Designing a minibinder for ribosomal protein uL10

The target is large ribosomal subunit protein uL10 from Planctomycetota. Its site combines helices, strands and the start of the chain. All structures and binding outcomes here are computer predictions, not measurements.

Target sequence: MSKPVKEYITNDLKSRWDGVSDALLVDVAELEANDTVALRKQLREKSIHLLVVKNSLARRATEGTSLGPAFEGLGGTTAVVWGAEDIVSLAKEVTKLADGKDFEKFETKGGVMDGAKLSPEEVKQVSKWPSRTEQLSMLMGQILSPGATLSGQLLAGGANLASQVKQISEKEEE

Starting binder, 68 residues: SYLYRFFDDEMREDLFIIKTRMEESRDGGSEEARLIYEAFREEALEYAIERGADPEEFVERFEEYFQQ

Structure prediction before any mutation:
Amino acid sequence: MSKPVKEYITNDLKSRWDGVSDALLVDVAELEANDTVALRKQLREKSIHLLVVKNSLARRATEGTSLGPAFEGLGGTTAVVWGAEDIVSLAKEVTKLADGKDFEKFETKGGVMDGAKLSPEEVKQVSKWPSRTEQLSMLMGQILSPGATLSGQLLAGGANLASQVKQISEKEEE
Amino acid sequence: SYLYRFFDDEMREDLFIIKTRMEESRDGGSEEARLIYEAFREEALEYAIERGADPEEFVERFEEYFQQ
Repeated sequence: MSKPVKEYITNDLKSRWDGVSDALLVDVAELEANDTVALRKQLREKSIHLLVVKNSLARRATEGTSLGPAFEGLGGTTAVVWGAEDIVSLAKEVTKLADGKDFEKFETKGGVMDGAKLSPEEVKQVSKWPSRTEQLSMLMGQILSPGATLSGQLLAGGANLASQVKQISEKEEE
Repeated sequence: SYLYRFFDDEMREDLFIIKTRMEESRDGGSEEARLIYEAFREEALEYAIERGADPEEFVERFEEYFQQ
């Protein structure tokens, strides 16, 4: 690619990923055209975005961002997926597609969760976590029983390194 | 297939990336995608002419490849 084409692509990636902190990486290079159309349709129905990228341009576009670690040490063609309700919901959908029969050549390559790189195995573990909605339901049931406050925390796998329920994290800066 | 005759591995990867980018933009429409396509087409044509492609046949086959 020429320098002008690279600049257009890089700027577009920066624009699309503005404010995005969680993403998964997949390989779709071996999918047939009909499978790719079907895959994009299924992902759109779940508000999931998919974009095939050149690794060098993705690294340039994510330099200094929380997505940057995802692209370190990658080879081969990469597609980036982001969106859904949260990273857990995203991981559930991607893992379901990778384990299913409809897209045999669809494979998970890893991801990033708030600046922390994820291995393909870690993505599968994240897919087993309770969703944010489930976590909030459990918190509300525990915290709103007799005289409870919202000061408690829920332990979630991906949030093991920080305050657990997002409500609690958001309130740490009182 | 036809386009691959004139391209090295790097250009073939770039072709795949631009192709998937254009497929994505069909659903949402993007002026950025159009600008990327036009710039890449001009570069690819020059590259192919230097390698013996007939300009008119190459442009026709290039457009066909991206219309799928």

The binder's second and third helices face the target's N-terminal helix and the strand around V52. Each mutant is compared with the reference, the best design so far, initially the starting binder.

Q: Binder F16, in helix 2, rests against target A29, V52 and T77. How would you describe the impact of F16→I on binding?

A: Negative, the model predicts. The mutant has no reliable docked position. Isoleucine is hydrophobic too, but probably cannot cover the same surface as the ring.

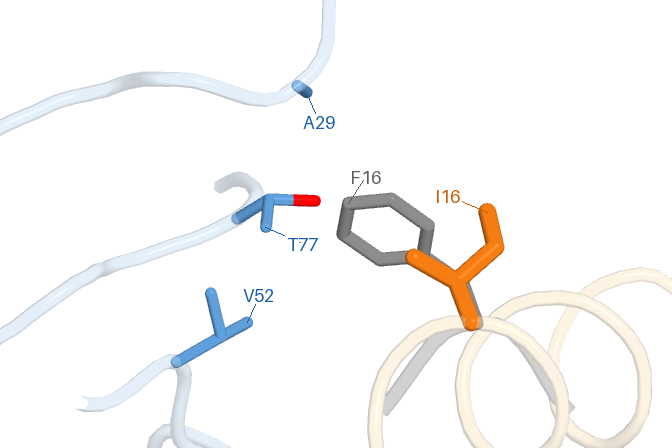
F16→I near target A29, V52 and T77, with the old side chain gray, the new one orange and target residues blue. Throughout, dashed lines are the polar contacts of just the one model drawn; the description keeps to bonds found in a majority of the models.

Q: What's the binding outcome of F16→V, at that same contact?

A: A predicted reduction, again without a dependable placement. Valine is shorter still, suggesting that hydrophobicity without reach is insufficient.

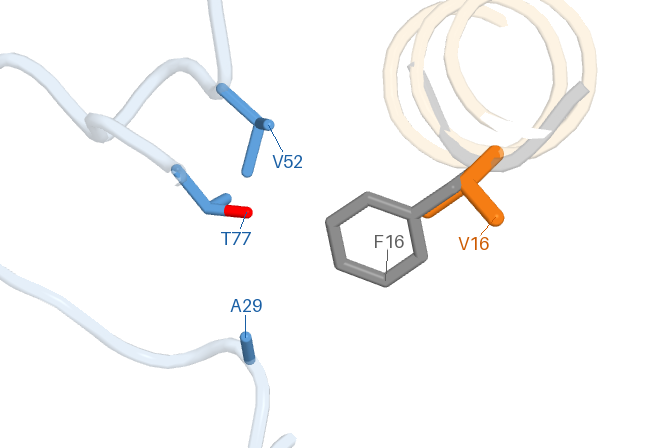
F16→V near target A29, V52 and T77.

Q: Binder E43, in helix 3, touches target M1 and S2 and hydrogen bonds to the side chain and backbone of S2. Characterise the binding outcome of E43→R.

A: Impaired binding is predicted, and the arrangement of the complex becomes uncertain. Arginine probably cannot replace a carboxylate that accepts hydrogen bonds at the target's N-terminus.

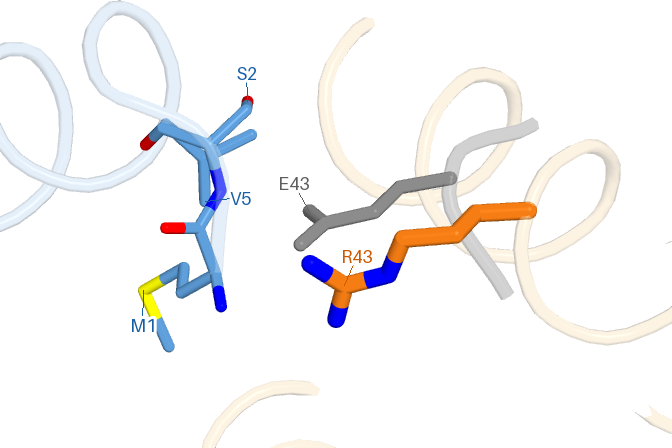
E43→R near target M1, S2 and V5.

Q: Binder E32, in helix 3, lies against target D12. I only have budget for variants that improve binding. Does E32→K qualify?

A: It doesn't; predicted binding is flat. Lysine only grazes D12, which may be why the opposite charges bring no gain.

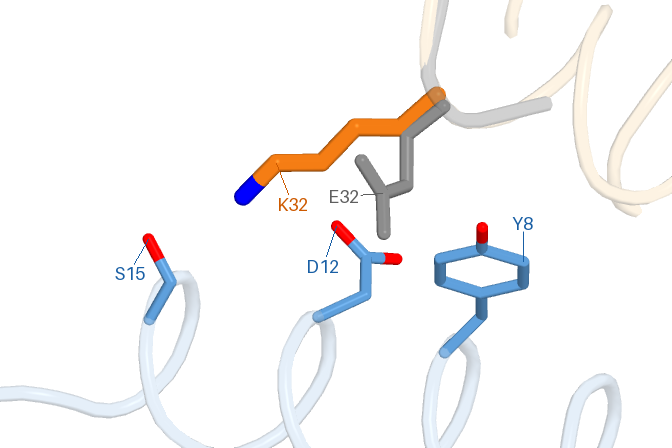
E32→K near target Y8, D12 and S15.

Q: How would you describe the impact of E32→R, also beside target D12?

A: Negligible, the model predicts. Arginine keeps the D12 contact and hydrogen bonds to the backbone of target N11. This position seems to tolerate either charge.

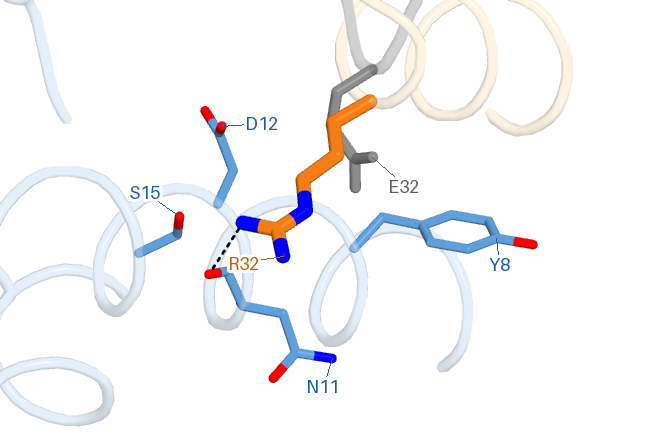
E32→R near target Y8, N11, D12 and S15.

Q: What's the binding outcome of F16→G, which removes the ring touching target A29, V52 and T77?

A: A predicted reduction, with no trustworthy docking. Glycine offers no side chain and can destabilise a helix. Together, the F16 substitutions suggest that the ring's bulk matters.

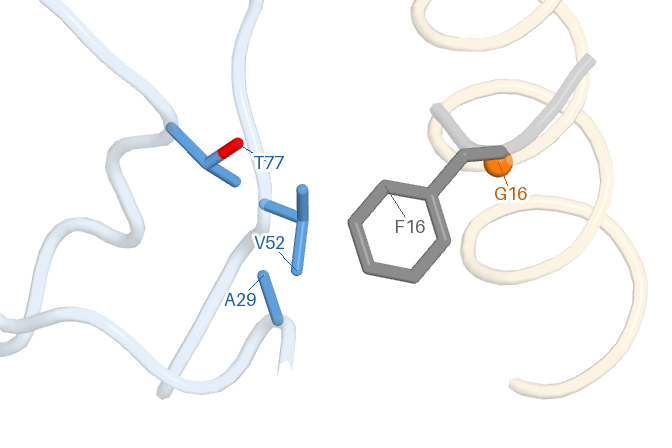
F16→G near target A29, V52 and T77.

Q: Binder I18, in helix 2, just brushes target M1 and I9. Characterise the binding outcome of I18→F.

A: Impaired binding is expected. The model cannot place this mutant with confidence. A ring may be too bulky here, though the original light contacts do not establish that.

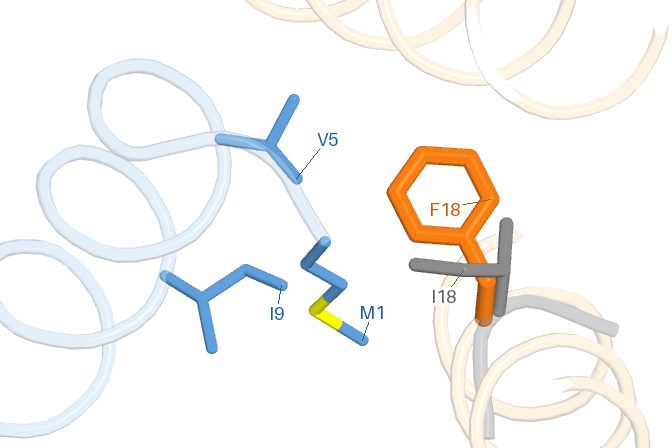
I18→F near target M1, V5 and I9.

Q: On a budget for improvements only, does I18→V, beside target M1 and I9, qualify?

A: It doesn't; computed binding is flat. Valine makes no persistent target contact, while binder E43 gains a hydrogen bond to the backbone of target M1. The direct contacts of I18 appear dispensable.

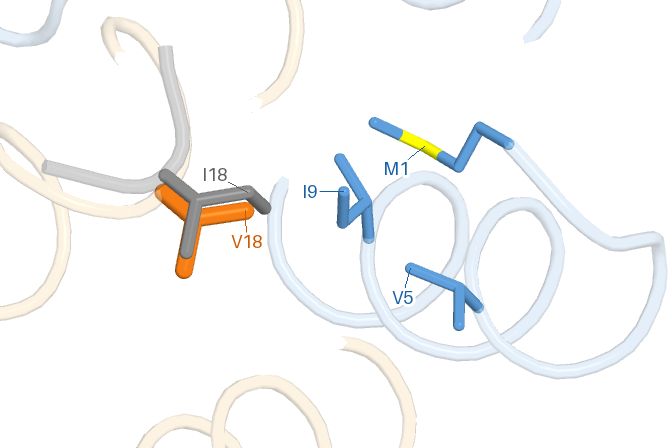
I18→V near target M1, V5 and I9.

Q: Binder E10, in helix 2, forms a salt bridge with target K54. How would you describe the impact of E10→D?

A: Negligible, by prediction. Aspartate keeps the bridge, although binder E32 loses contact with target D12. Either acid apparently reaches the flexible lysine.

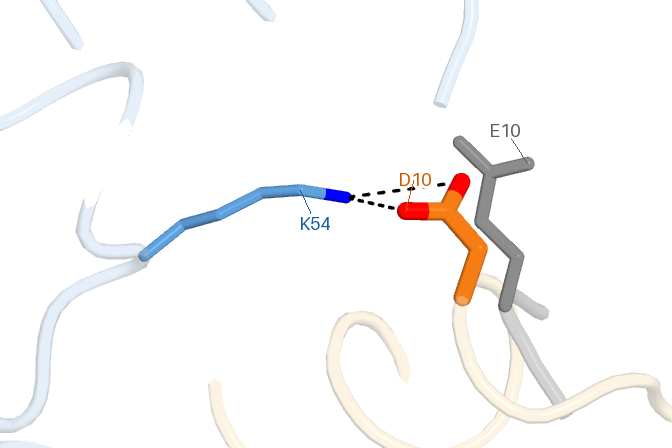
E10→D near target K54.

Q: Binder T20, in helix 2, sits against target V52. What's the binding outcome of T20→S?

A: A large predicted improvement, and this mutant becomes the reference. Serine still touches V52, and now hydrogen bonds to its backbone and to target R40. Binder F16 gains contact with target V28, I17 with V52, and I18 with I9, while the E10 bridge to target K54 and the F16 contact with target T77 disappear. Removing threonine's methyl group probably lets the hydroxyl reach the strand and the helix settle against it.

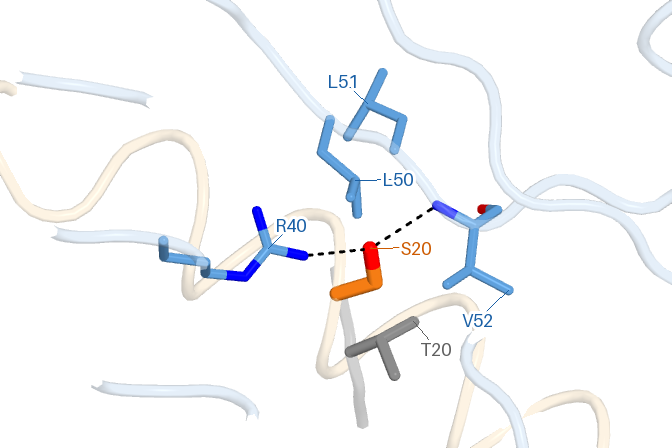
T20→S near target R40, L50, L51 and V52.

Q: Binder E60, in helix 4, has no lasting contact with the target. Characterise the binding outcome of E60→R.

A: Unchanged binding is predicted. Arginine makes no lasting contact either, so the charge reversal is probably too remote to matter.

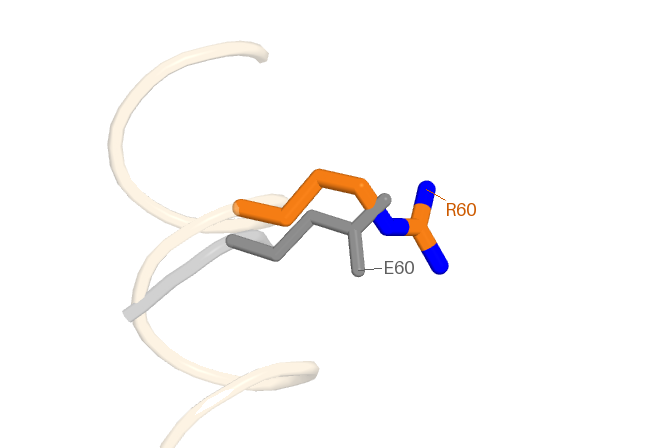
E60→R, with no target residue close enough to be drawn.

Q: In the reference, binder E32 touches target D12, bringing like charges together. If I can only afford improvements, does E32→L qualify?

A: It doesn't; predicted binding goes down sharply. Leucine still touches D12. Binder E24 loses its salt bridge to target R16, I18 leaves target I9 and A39 leaves target Y8, although new contacts include a hydrogen bond from binder S25 to R16. Since lysine and arginine are tolerated in the starting binder, this spot may prefer a long polar side chain, but the local contact does not explain so large a drop.

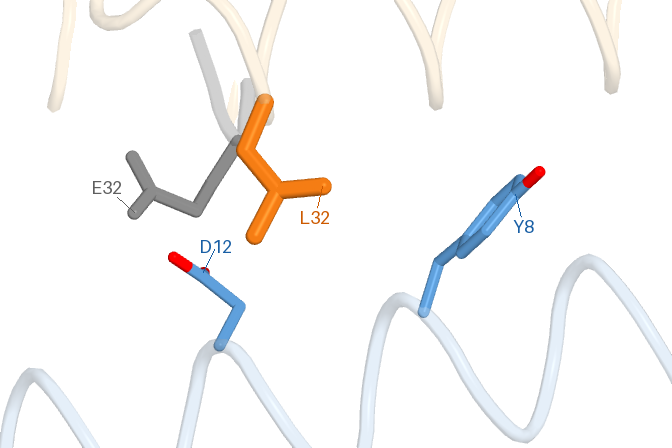
E32→L near target Y8 and D12.

Q: Binder I36, in helix 3, nestles against target Y8, I9 and D12. How would you describe the impact of I36→M?

A: Negative, the model predicts. Methionine keeps Y8 and I9 but loses D12. In helix 2, binder F16 regains target T77, but I17 loses V52, I18 loses I9, and S20 loses a hydrogen bond to R40. The compact, branched isoleucine may seat both helices better.

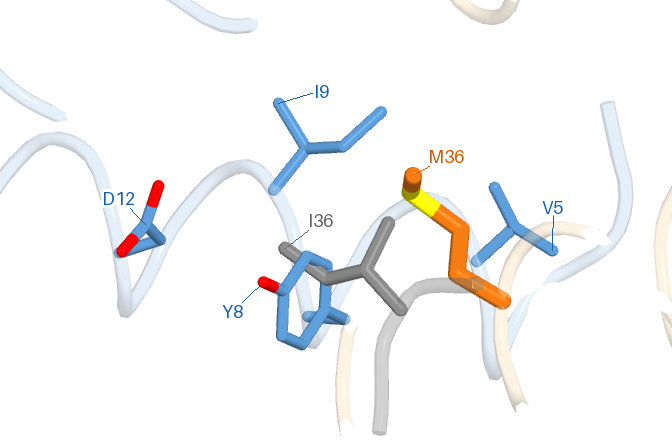
I36→M near target V5, Y8, I9 and D12.

Q: Binder R21, in helix 2, touches target L51 and forms a salt bridge with D12, but lies near the positive R16. What's the binding outcome of R21→Y?

A: No meaningful shift is predicted. Tyrosine hydrogen bonds to D12 and touches target D12, L13 and L51. Changes elsewhere include a new salt bridge from binder E13 to target K54 and a lost one from binder E24 to R16. Gains and losses plausibly cancel.

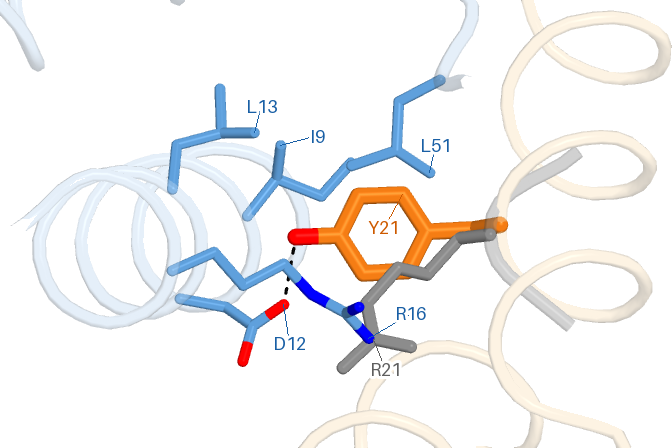
R21→Y near target I9, D12, L13, R16 and L51.

Q: Binder E24, in helix 2, forms salt bridges with target R16 and R40, hydrogen bonds to H49 and the L50 backbone, and lies against H49 and L51. Characterise the binding outcome of E24→A.

A: Severely impaired binding is predicted. Alanine only skims R40, L50 and L51, and contacts shift elsewhere, with binder F16 leaving target V28. Losing the carboxylate that ties together this basic patch and the strand is the likely cause.

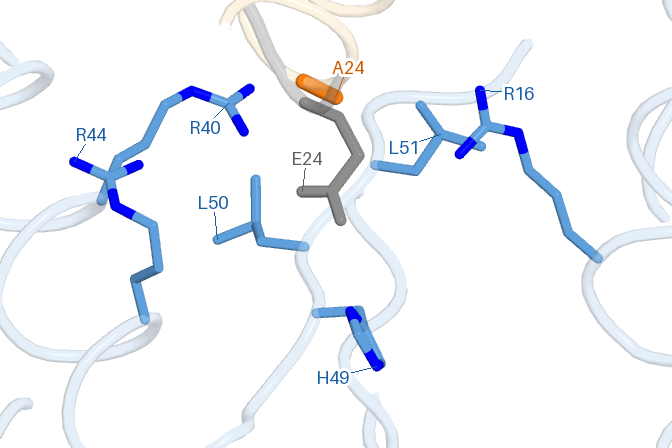
E24→A near target R16, R40, R44, H49, L50 and L51.

Q: Binder R21 still pairs with target D12, beside L51 and R16. With budget only for improvements, does R21→I qualify?

A: It qualifies; predicted binding goes up. This mutant, which retains T20→S, becomes the reference. Isoleucine gives up the salt bridge and fits against target I9 and L51. Binder E13 gains a bridge to target K54, and binder E24 gains contact with L50 and a backbone hydrogen bond to R16. Among the losses is the hydrogen bond from the binder's S20 backbone to target R40. Tyrosine also removes the charge, without benefit, so the gain probably reflects a compact hydrophobic fit.

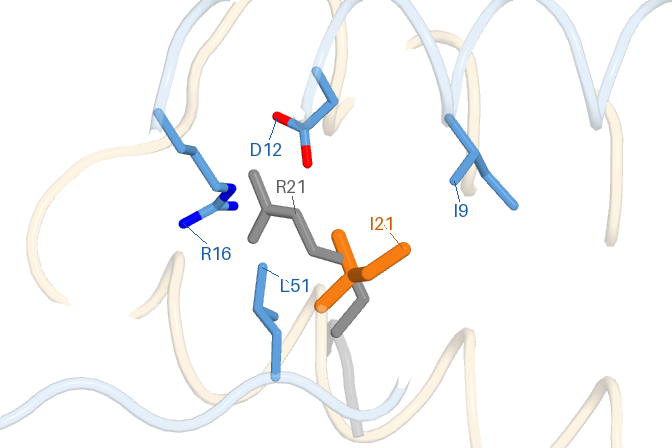
R21→I near target I9, D12, R16 and L51.

Q: Binder E24 now forms a salt bridge with target R40, hydrogen bonds to R16, H49 and L50, and touches L51. How would you describe the impact of E24→F?

A: Strongly negative, the model predicts. The ring keeps only the L51 contact. Binder E23 takes up a bridge to R40, while binder E13 loses its bridge to target K54. Small and large nonpolar residues both fare badly here, suggesting that the polar network is what counts.

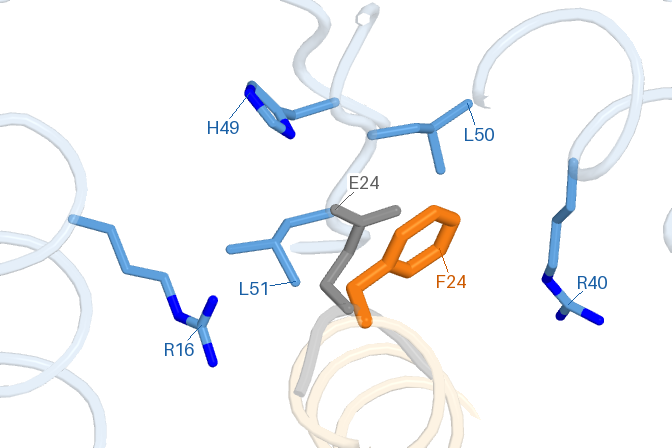
E24→F near target R16, R40, H49, L50 and L51.

Q: Binder I18 now lightly touches target V5 and I9. What's the binding outcome of I18→S?

A: A predicted reduction. Serine merely brushes target M1, although binder S20 gains a hydrogen bond to target R40. These contacts explain little. With valine tolerated and phenylalanine unfavorable in the starting binder, a modest hydrophobic side chain may suit this position best.

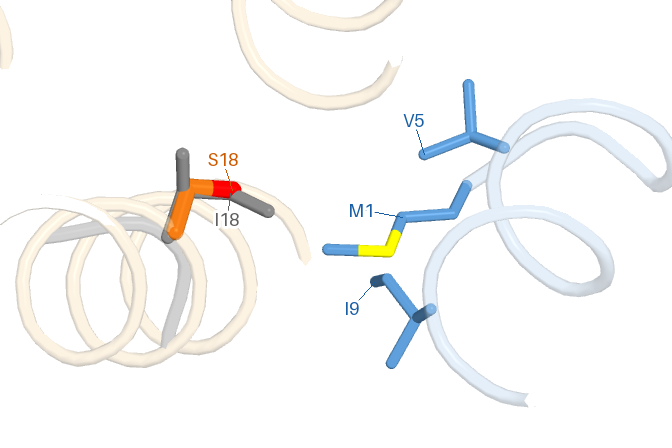
I18→S near target M1, V5 and I9.

The best design overall carries T20→S and R21→I. It is predicted to bind far better than the starting binder, with a confidently modelled interface.

Final sequence: SYLYRFFDDEMREDLFIIKSIMEESRDGGSEEARLIYEAFREEALEYAIERGADPEEFVERFEEYFQQ

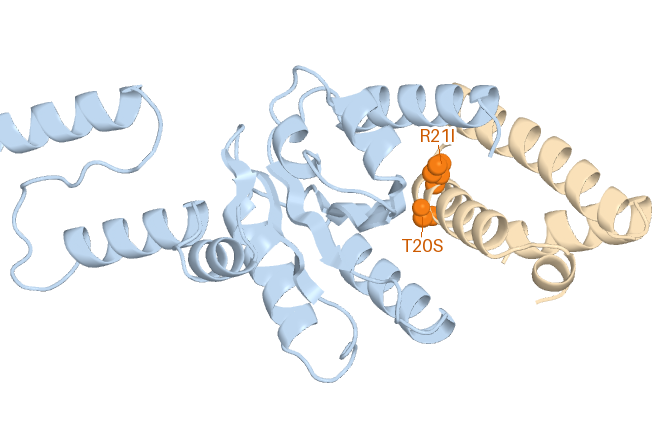
The whole final complex, with the target pale blue, the binder pale orange and the side chains that differ from the start as orange spheres.

The predictions favor a binder whose helix 2 combines close packing with well-placed polar groups. They favor an aromatic ring at binder position 16 against target V28 and V52, serine at 20 to meet the V52 backbone, and isoleucine at 21 between target I9 and L51. Glutamate at 24 appears central, engaging target R40, H49 and L50. Binder E13, D14 and I17 also meet the target around K54, though no substitution tests them.

On helix 3, the predictions favor isoleucine at binder position 36 against target Y8 and I9, glutamate at 43 for target S2, and a long polar residue at 32 beside target D12. They argue against shrinking binder F16, making E24 nonpolar, or placing leucine at 32, methionine at 36 or arginine at 43. At 18, they favor a medium-sized aliphatic side chain over phenylalanine or serine.